# Building a minibinder around a loop of cysteine desulfurase

An isoleucine sits in a surface loop of cysteine desulfurase from Lactobacillaceae, offering a hydrophobic side chain in a site rich in lysines. This enzyme is our target, and the binder is a 72-residue miniprotein.

Target sequence: MAYGQKAKLQGDTRTFELSPEIKRYSLRDVGFVESKGGKFTLERSLDPNSPYNQGFKFKMTVTSALDGFKMVTTTANGIKEVNVFKGNNAETHIEQLNYILKDLMDHNIIVEE

Starting binder: SYFVPFEDKDPDEFRGFAERAIAHVKAEIRRGASPQERADYRHIVDRLIAKAARDPDHADIARALRRVRRRL

This is the structural model for those sequences.
């Protein structure tokens, strides 16, 4: 998956767009960390009760120019994509995902299409 | 298996990802990965090597990836 103006998570029906109101301070307020290459990355757990942070994660990366983004849900080590809308724990994962997405929208980082 | 795409990662992000990928593949070898899984890992590790080899600061990572490749 490449950086773009729109993103859809595996198994989701929703499409999100990078907000035209996006600001660097909003990214930092939500918890994004800037890399040496200037990209901003957020990682959040989708399993609030998982020991040793072994649950699924949400990851979002925004380009340094704030003109493109990616989002993905992964295994704990970040190596593999997962469909968090399926499986025995989907209800918990979806609840946590929706909290994260709402927080991103409330901070004018993304908008739902 | 769907590894998260890594070709667009910047240098510090790629190093961390490659280190975790090495650990993951080693664990899968120890767990007795099937011939098909090993073939899939060979393909992914070859892509990781190709990216690592483009950056002189990743020579150590490229060597580590080649060591894992020999076990697949």
């Amino acid at each position: 998956m490449a950086y773009g103006q729109k993103a859809k998570l595996q198994g989701d029906t929703r499409t999100f767009e990078l907000s035209p109101e996006i600001k660097r301070y909003s990214l930092r307020d939500v918890g994004f960390v800037e890399s040496k290459g200037g990209k901003f990355t957020l990682e959040r757990s989708l399993d609030p009760n998982s020991p040793y942070n072994q649950g699924f994660k949400f990851k979002m990366t925004v380009t340094s120019a704030l003109d493109g983004f990616k989002m993905v849900t992964t295994t704990a080590n970040g190596i593999k994509e997962v469909n968090v809308f399926k499986g025995n724990n989907a209800e918990t994962h979806i609840e946590q995902l929706n909290y994260i997405l709402k927080d991103l929208m409330d901070h004018n980082i993304i908008v739902e299409e | 298996s769907y590894f998260v795409p890594f070709e667009d990662k910047d240098p510090d992000e790629f190093r961390g990802f490659a280190e975790r990928a090495i650990a993951h593949v080693k664990a899968e070898i120890r767990r007795g990965a099937s011939p098909q899984e090993r073939a899939d890992y060979r393909h992914i590790v070859d892509r990781l090597i190709a990216k690592a080899a483009r950056d002189p600061d990743h020579a150590d990572i490229a060597r580590a990836l080649r060591r894992v490749r020999r076990r697949l």

Nothing here has been assayed: every structure and every effect on binding is a model's prediction.

The isoleucine is target I79. In the starting design, binder F3 and V4 reach it from the N-terminal loop, and F17 and R20 from the first helix. Binder Y2 and V4 form backbone hydrogen bonds with target E81 and I79, while binder D8 makes a salt bridge to target K70. Each variant is made from, and compared with, the best design so far, called the parent.

## The helices and target I79

Of the parent and the I44F variant, the better predicted binder is the variant, by a wide margin. Isoleucine at this position in the second helix has no steady contact with the target, whereas phenylalanine rests against target I79. The larger side chain probably helps bury that hydrophobic surface. Binder H24 also gains contacts with target N77 and I79, and binder E13 a salt bridge to target K39. I44F is carried forward.

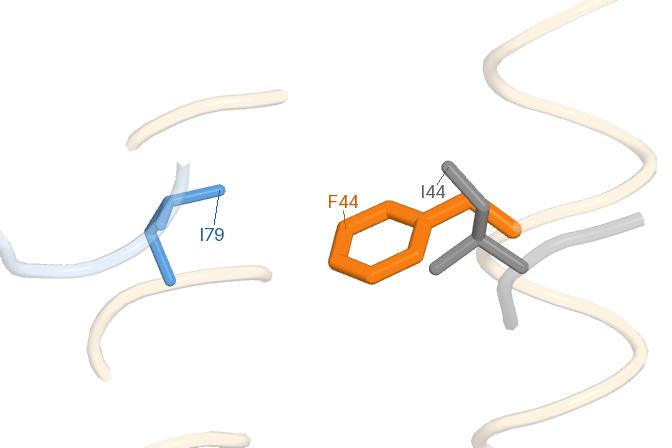
I44F beside target I79, with the old side chain in gray, the new one in orange and the target in blue. Throughout, dashed lines are the polar contacts of just the one model drawn; some don't hold up in repeat predictions, and the text doesn't count them.

Next comes Y2H/D12P/F44Y, which is predicted to hurt binding. Histidine keeps the backbone bond to target E81 and tyrosine stays against I79, while proline gives up the first helix's faint contact between D12 and target K36. Binder D8 loses its bonds to target K39 and K70, and D10 its bond to S35, although E13 gains a salt bridge to K59. Proline may disturb the preceding acidic loop, but the three effects cannot be separated. The parent stays.

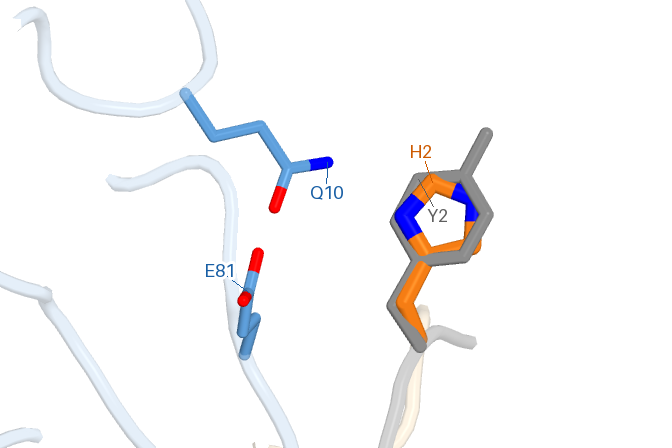
Y2H with target Q10 and E81.

For A21V, predicted affinity is similar to the parent's. Alanine in the first helix only grazes target I79. Valine makes fuller contact, but binder F44 loses its own contact with I79, and binder D10 its hydrogen bond to target S35. One hydrophobic contact may simply substitute for another, and alanine is retained.

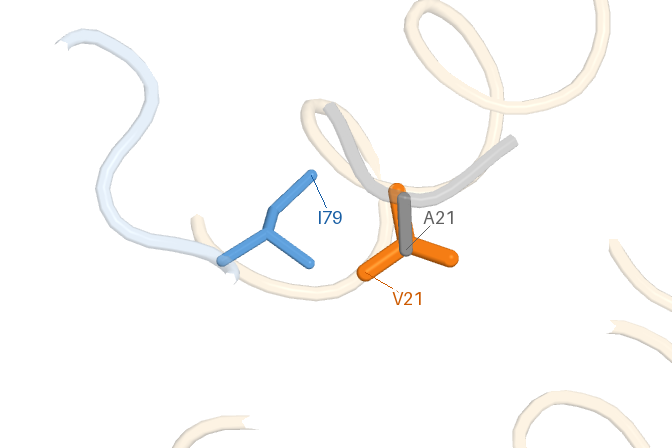
A21V with target I79.

## The binder's N-terminus and target N77 to E81

The call for P5A is that predicted binding is flat. Proline in the binder's loop lies against target M1, while the smaller alanine just brushes M1 and E81. Neither the ring's rigidity nor its packing seems to matter much, and the parent is unchanged.

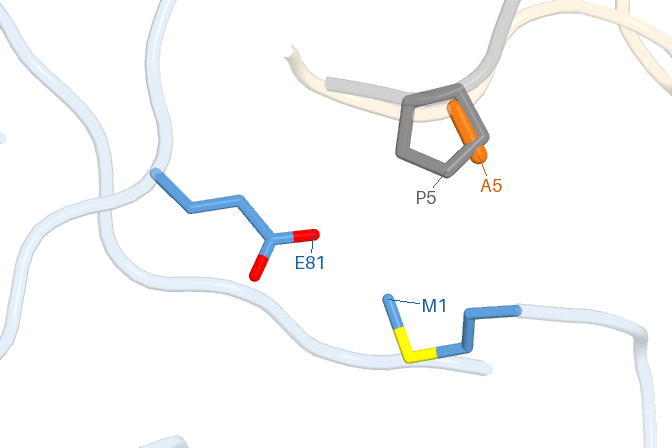
P5A with target M1 and E81.

What Y2N produces in the model is tighter binding. Both residues make the same backbone hydrogen bond to target E81, and the only change elsewhere is the loss of the bond from binder D10 to target S35. These contacts do not explain the gain. Y2N joins I44F in the parent.

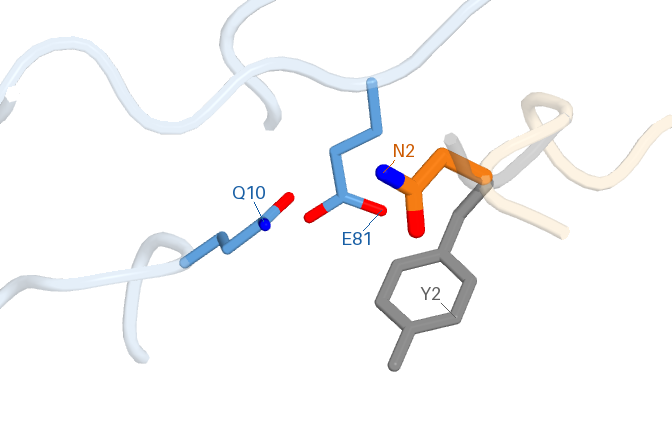
Y2N with target Q10 and E81.

The N2G/E13Q/R20S variant is predicted to bind far worse. Glycine preserves the backbone bond to target E81. In the first helix, E13Q trades a salt bridge with target K39 for contacts with S35 and T41, and R20S still touches I79 but loses the hydrogen bond to the N77 backbone. Binder D8 and D12 also lose bonds to target K39 and K36, while D10 gains contacts with S35 and G37. Losing two charged side chains and loosening the loop could both contribute. The variant is set aside.

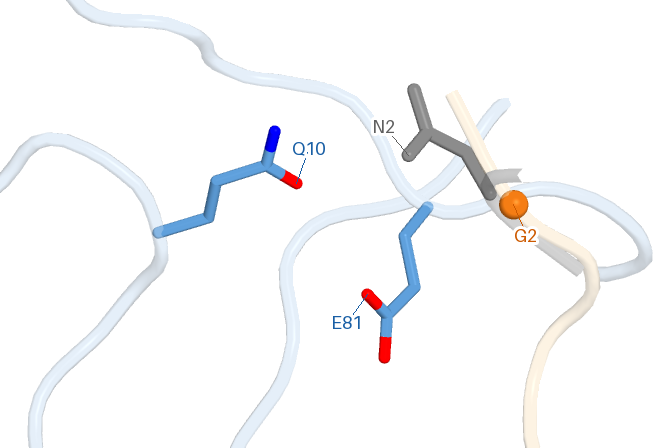
N2G with target Q10 and E81.

Between the parent and R20Y, the better predicted binder is the parent. Tyrosine still lies against target I79, but arginine also contacts N77 and donates a hydrogen bond to its backbone. Binder E13 loses its salt bridge to target K39, while binder N2 and D10 gain hydrogen bonds. This single replacement suggests that arginine's long reach and polar tip offer something the ring does not, so R20 stays.

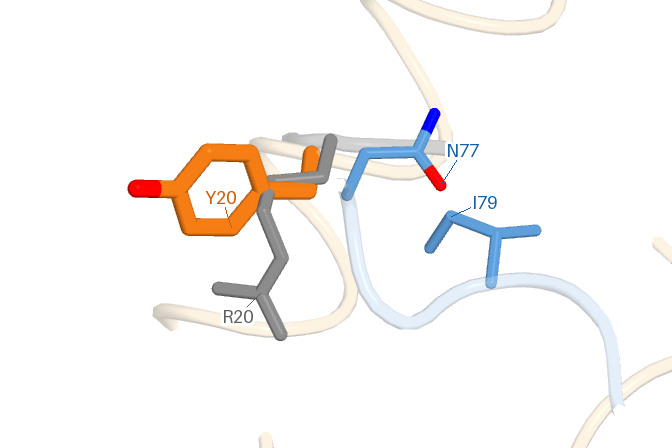
R20Y with target N77 and I79.

Evaluated in the model, P5L neither helps nor hurts binding. Leucine takes over proline's packing against target M1, while binder D12 loses its salt bridge to target K36 and binder R20 its contact with I79. As with alanine, position 5 appears indifferent to the size of a nonpolar side chain. Leucine is not adopted.

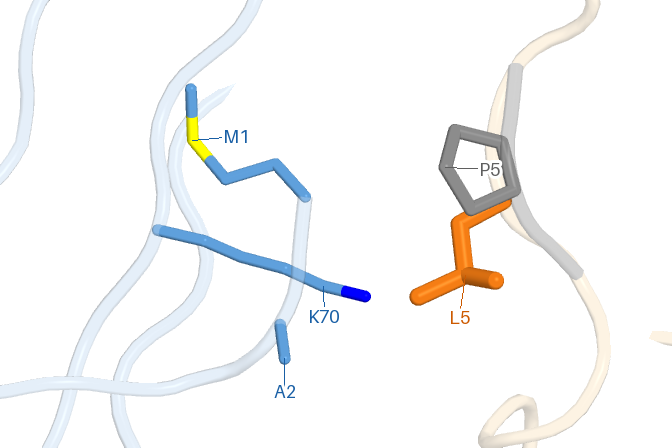
P5L with target M1, A2 and K70.

For V4W, predicted affinity is far lower than the parent's. Valine nestles against target I79, K80 and E81. Tryptophan keeps the backbone bond to I79, but its side chain lies against target M1 and V72 instead, and binder D8, D12 and R20 each lose a contact. The indole is probably too large for valine's place and shifts the surrounding interface. V4 stays.

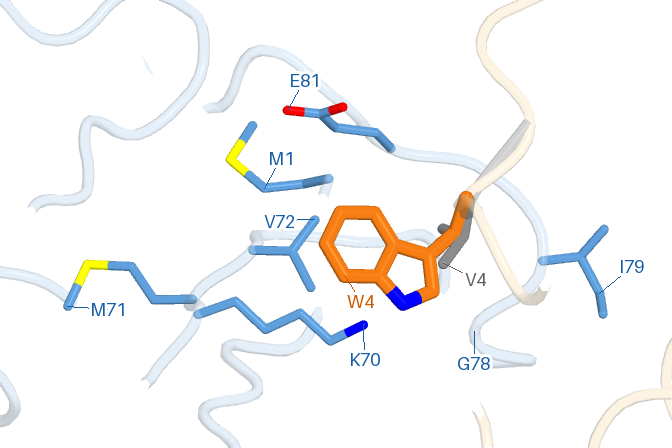
V4W with target residues including M1, V72, I79 and E81.

The prediction for N2K is that binding stays level. Lysine retains the backbone bond to target E81 and adds packing and a salt bridge with it. An ion pair near a chain end may earn little, since it competes with water and restrains a flexible side chain. The parent keeps N2.

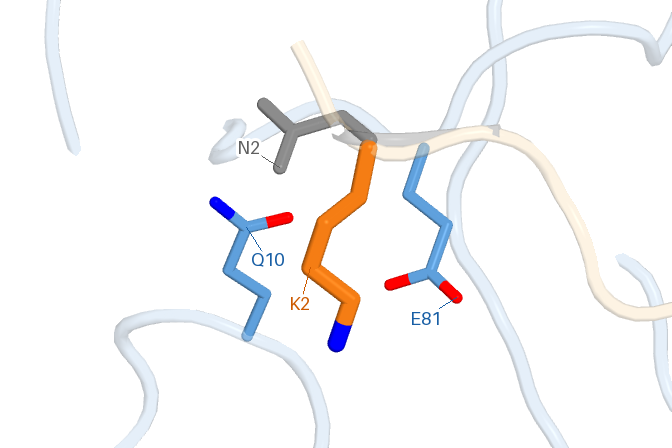
N2K with target Q10 and E81.

## Where the binder's loop and first helix meet the target

What V4F/D8V/A21D produces is much weaker predicted binding. The binder adopts a different pose. Position 4 loses its hold on target I79 to E81, and position 8 its bonds to target K39 and K70, with neither finding a steady new partner. Position 21, formerly at the edge of I79, now forms a salt bridge with target R44. Extra bulk, a missing carboxylate or a charge beside a hydrophobic surface could each disfavor the original pose. None is carried forward.

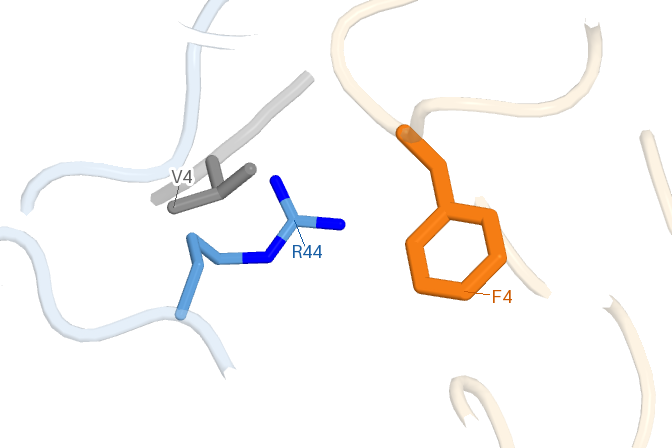
V4F with target R44, the old binder laid onto the new pose.

The F3Q/R20H/A21V variant is expected to bind far worse. The model cannot place it reliably, so its contacts are unknown. In the parent, F3 covers target I79 and K80, R20 engages N77 and I79, and A21 skims I79. Since A21V alone is neutral in an earlier parent, suspicion falls on the other two replacements, though neither is isolated. The parent stands.

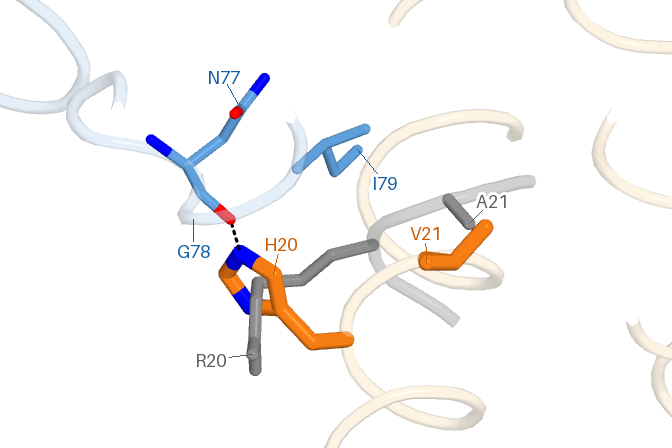
R20H and A21V with target N77, G78 and I79.

## The acidic loop, the target's lysines and the periphery

Of the parent and P5D/K9M/A33L, the variant is the better predicted binder. Where proline lies against target M1, aspartate accepts a hydrogen bond from the M1 backbone and forms a salt bridge with K70. K9M removes a positive charge near target K59, leaving light contact with K39 and K59. Loop position 33 has no steady target contact before or after.

Elsewhere, binder E13 switches from target K39 to K59, binder N2 and D10 gain hydrogen bonds, and R20 slips off I79. A better charge match to the lysines is a plausible explanation, although no single replacement can take the credit. All three enter the parent.

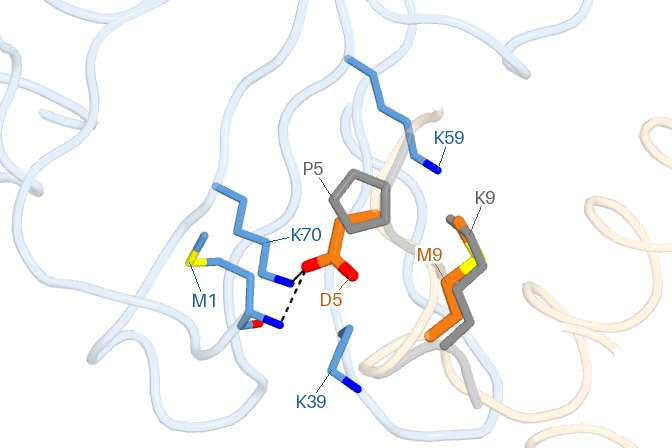
P5D and K9M with target M1, K39, K59 and K70.

When D10E is evaluated, it neither improves nor impairs predicted binding. Both acids hydrogen-bond to target S35 and lie against K39. The longer glutamate adds contact with G37 but lacks aspartate's salt bridge to K39, perhaps an even exchange. D10 is retained.

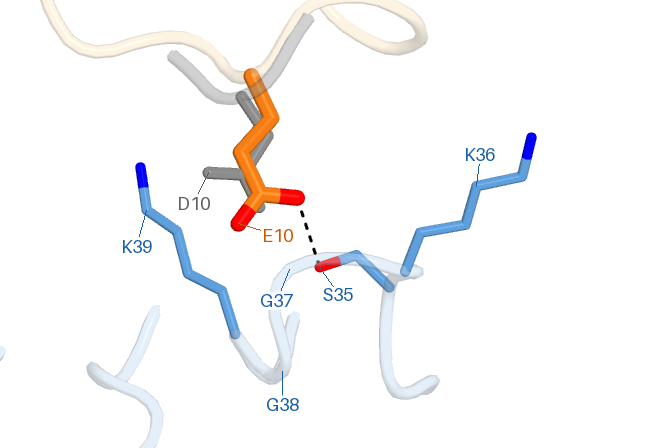
D10E with target S35 through K39.

For D57E, computed affinity is about the same as the parent's. Neither residue in this binder loop makes steady contact with the target, and the charge is conserved, so the interface presumably has little to respond to. The parent is unchanged.

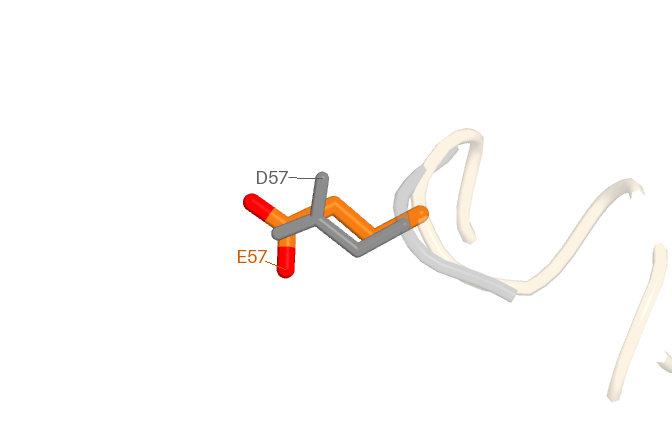
D57E, with no target residue near enough to draw.

The call for N2Y/D8I/A21T is that predicted binding is sharply down. Tyrosine keeps the backbone pairing with target E81 but loses asparagine's additional hydrogen bond, and threonine, like alanine, hardly reaches I79. Isoleucine lies against target A2, Y3 and K70, without aspartate's salt bridge to K70 or the backbone bond to K39. Losing those polar links is a likely cost, but N2Y also reverses a favorable replacement, so the blame may be shared. The variant is dropped.

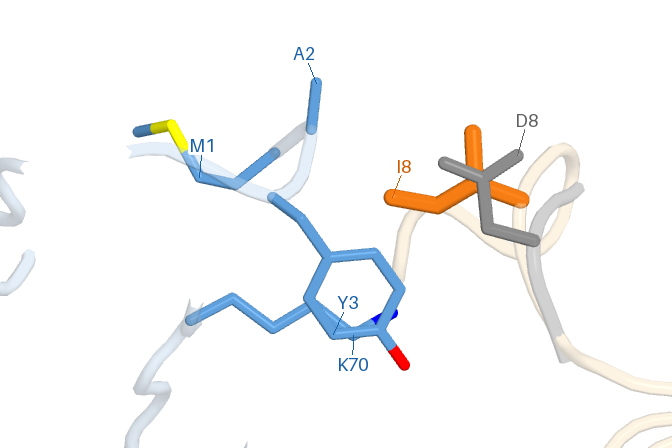
D8I with target M1, A2, Y3 and K70.

## The interface as a whole

The best design of the series carries Y2N/P5D/K9M/A33L/I44F. It is predicted to bind far better than the start, with a confidently modelled interface.

Final binder: SNFVDFEDMDPDEFRGFAERAIAHVKAEIRRGLSPQERADYRHFVDRLIAKAARDPDHADIARALRRVRRRL

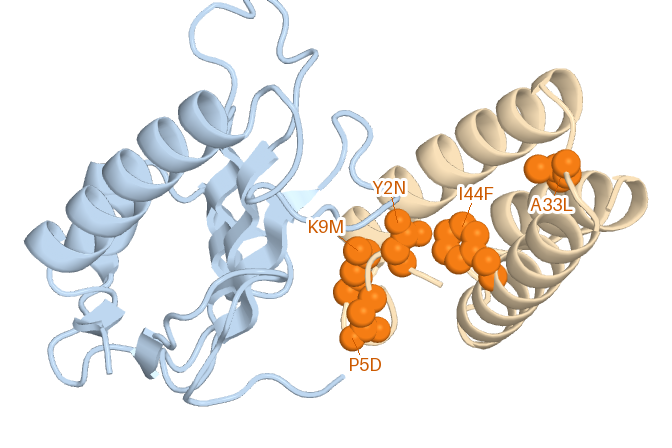
The final complex, with the target pale blue, the binder pale orange and the side chains that differ from the start as orange spheres.

The predictions favor a binder that surrounds target I79 with nonpolar side chains. Binder F3, V4, F17 and F44 do this with help from H24, and the clearest single gain comes from phenylalanine at 44. Position 4 is best kept compact, its backbone and that of position 2 paired with the target loop. Asparagine is preferred to tyrosine at 2, with lysine doing about as well, and arginine at 20 supplies a hydrogen bond to the backbone of target N77.

Around this center, the predictions favor acids facing the target's lysines: binder D5 and D8 at K70, D10 at K39, D12 at K36 and E13 at K59, with a neutral residue at binder position 9. That evidence comes from combined replacements, so it supports the pattern more firmly than any one pair. The changes to avoid are a bulky aromatic at 4, the loss of arginine at 20 and, less certainly, a hydrophobic residue at 8 or a charge at 21.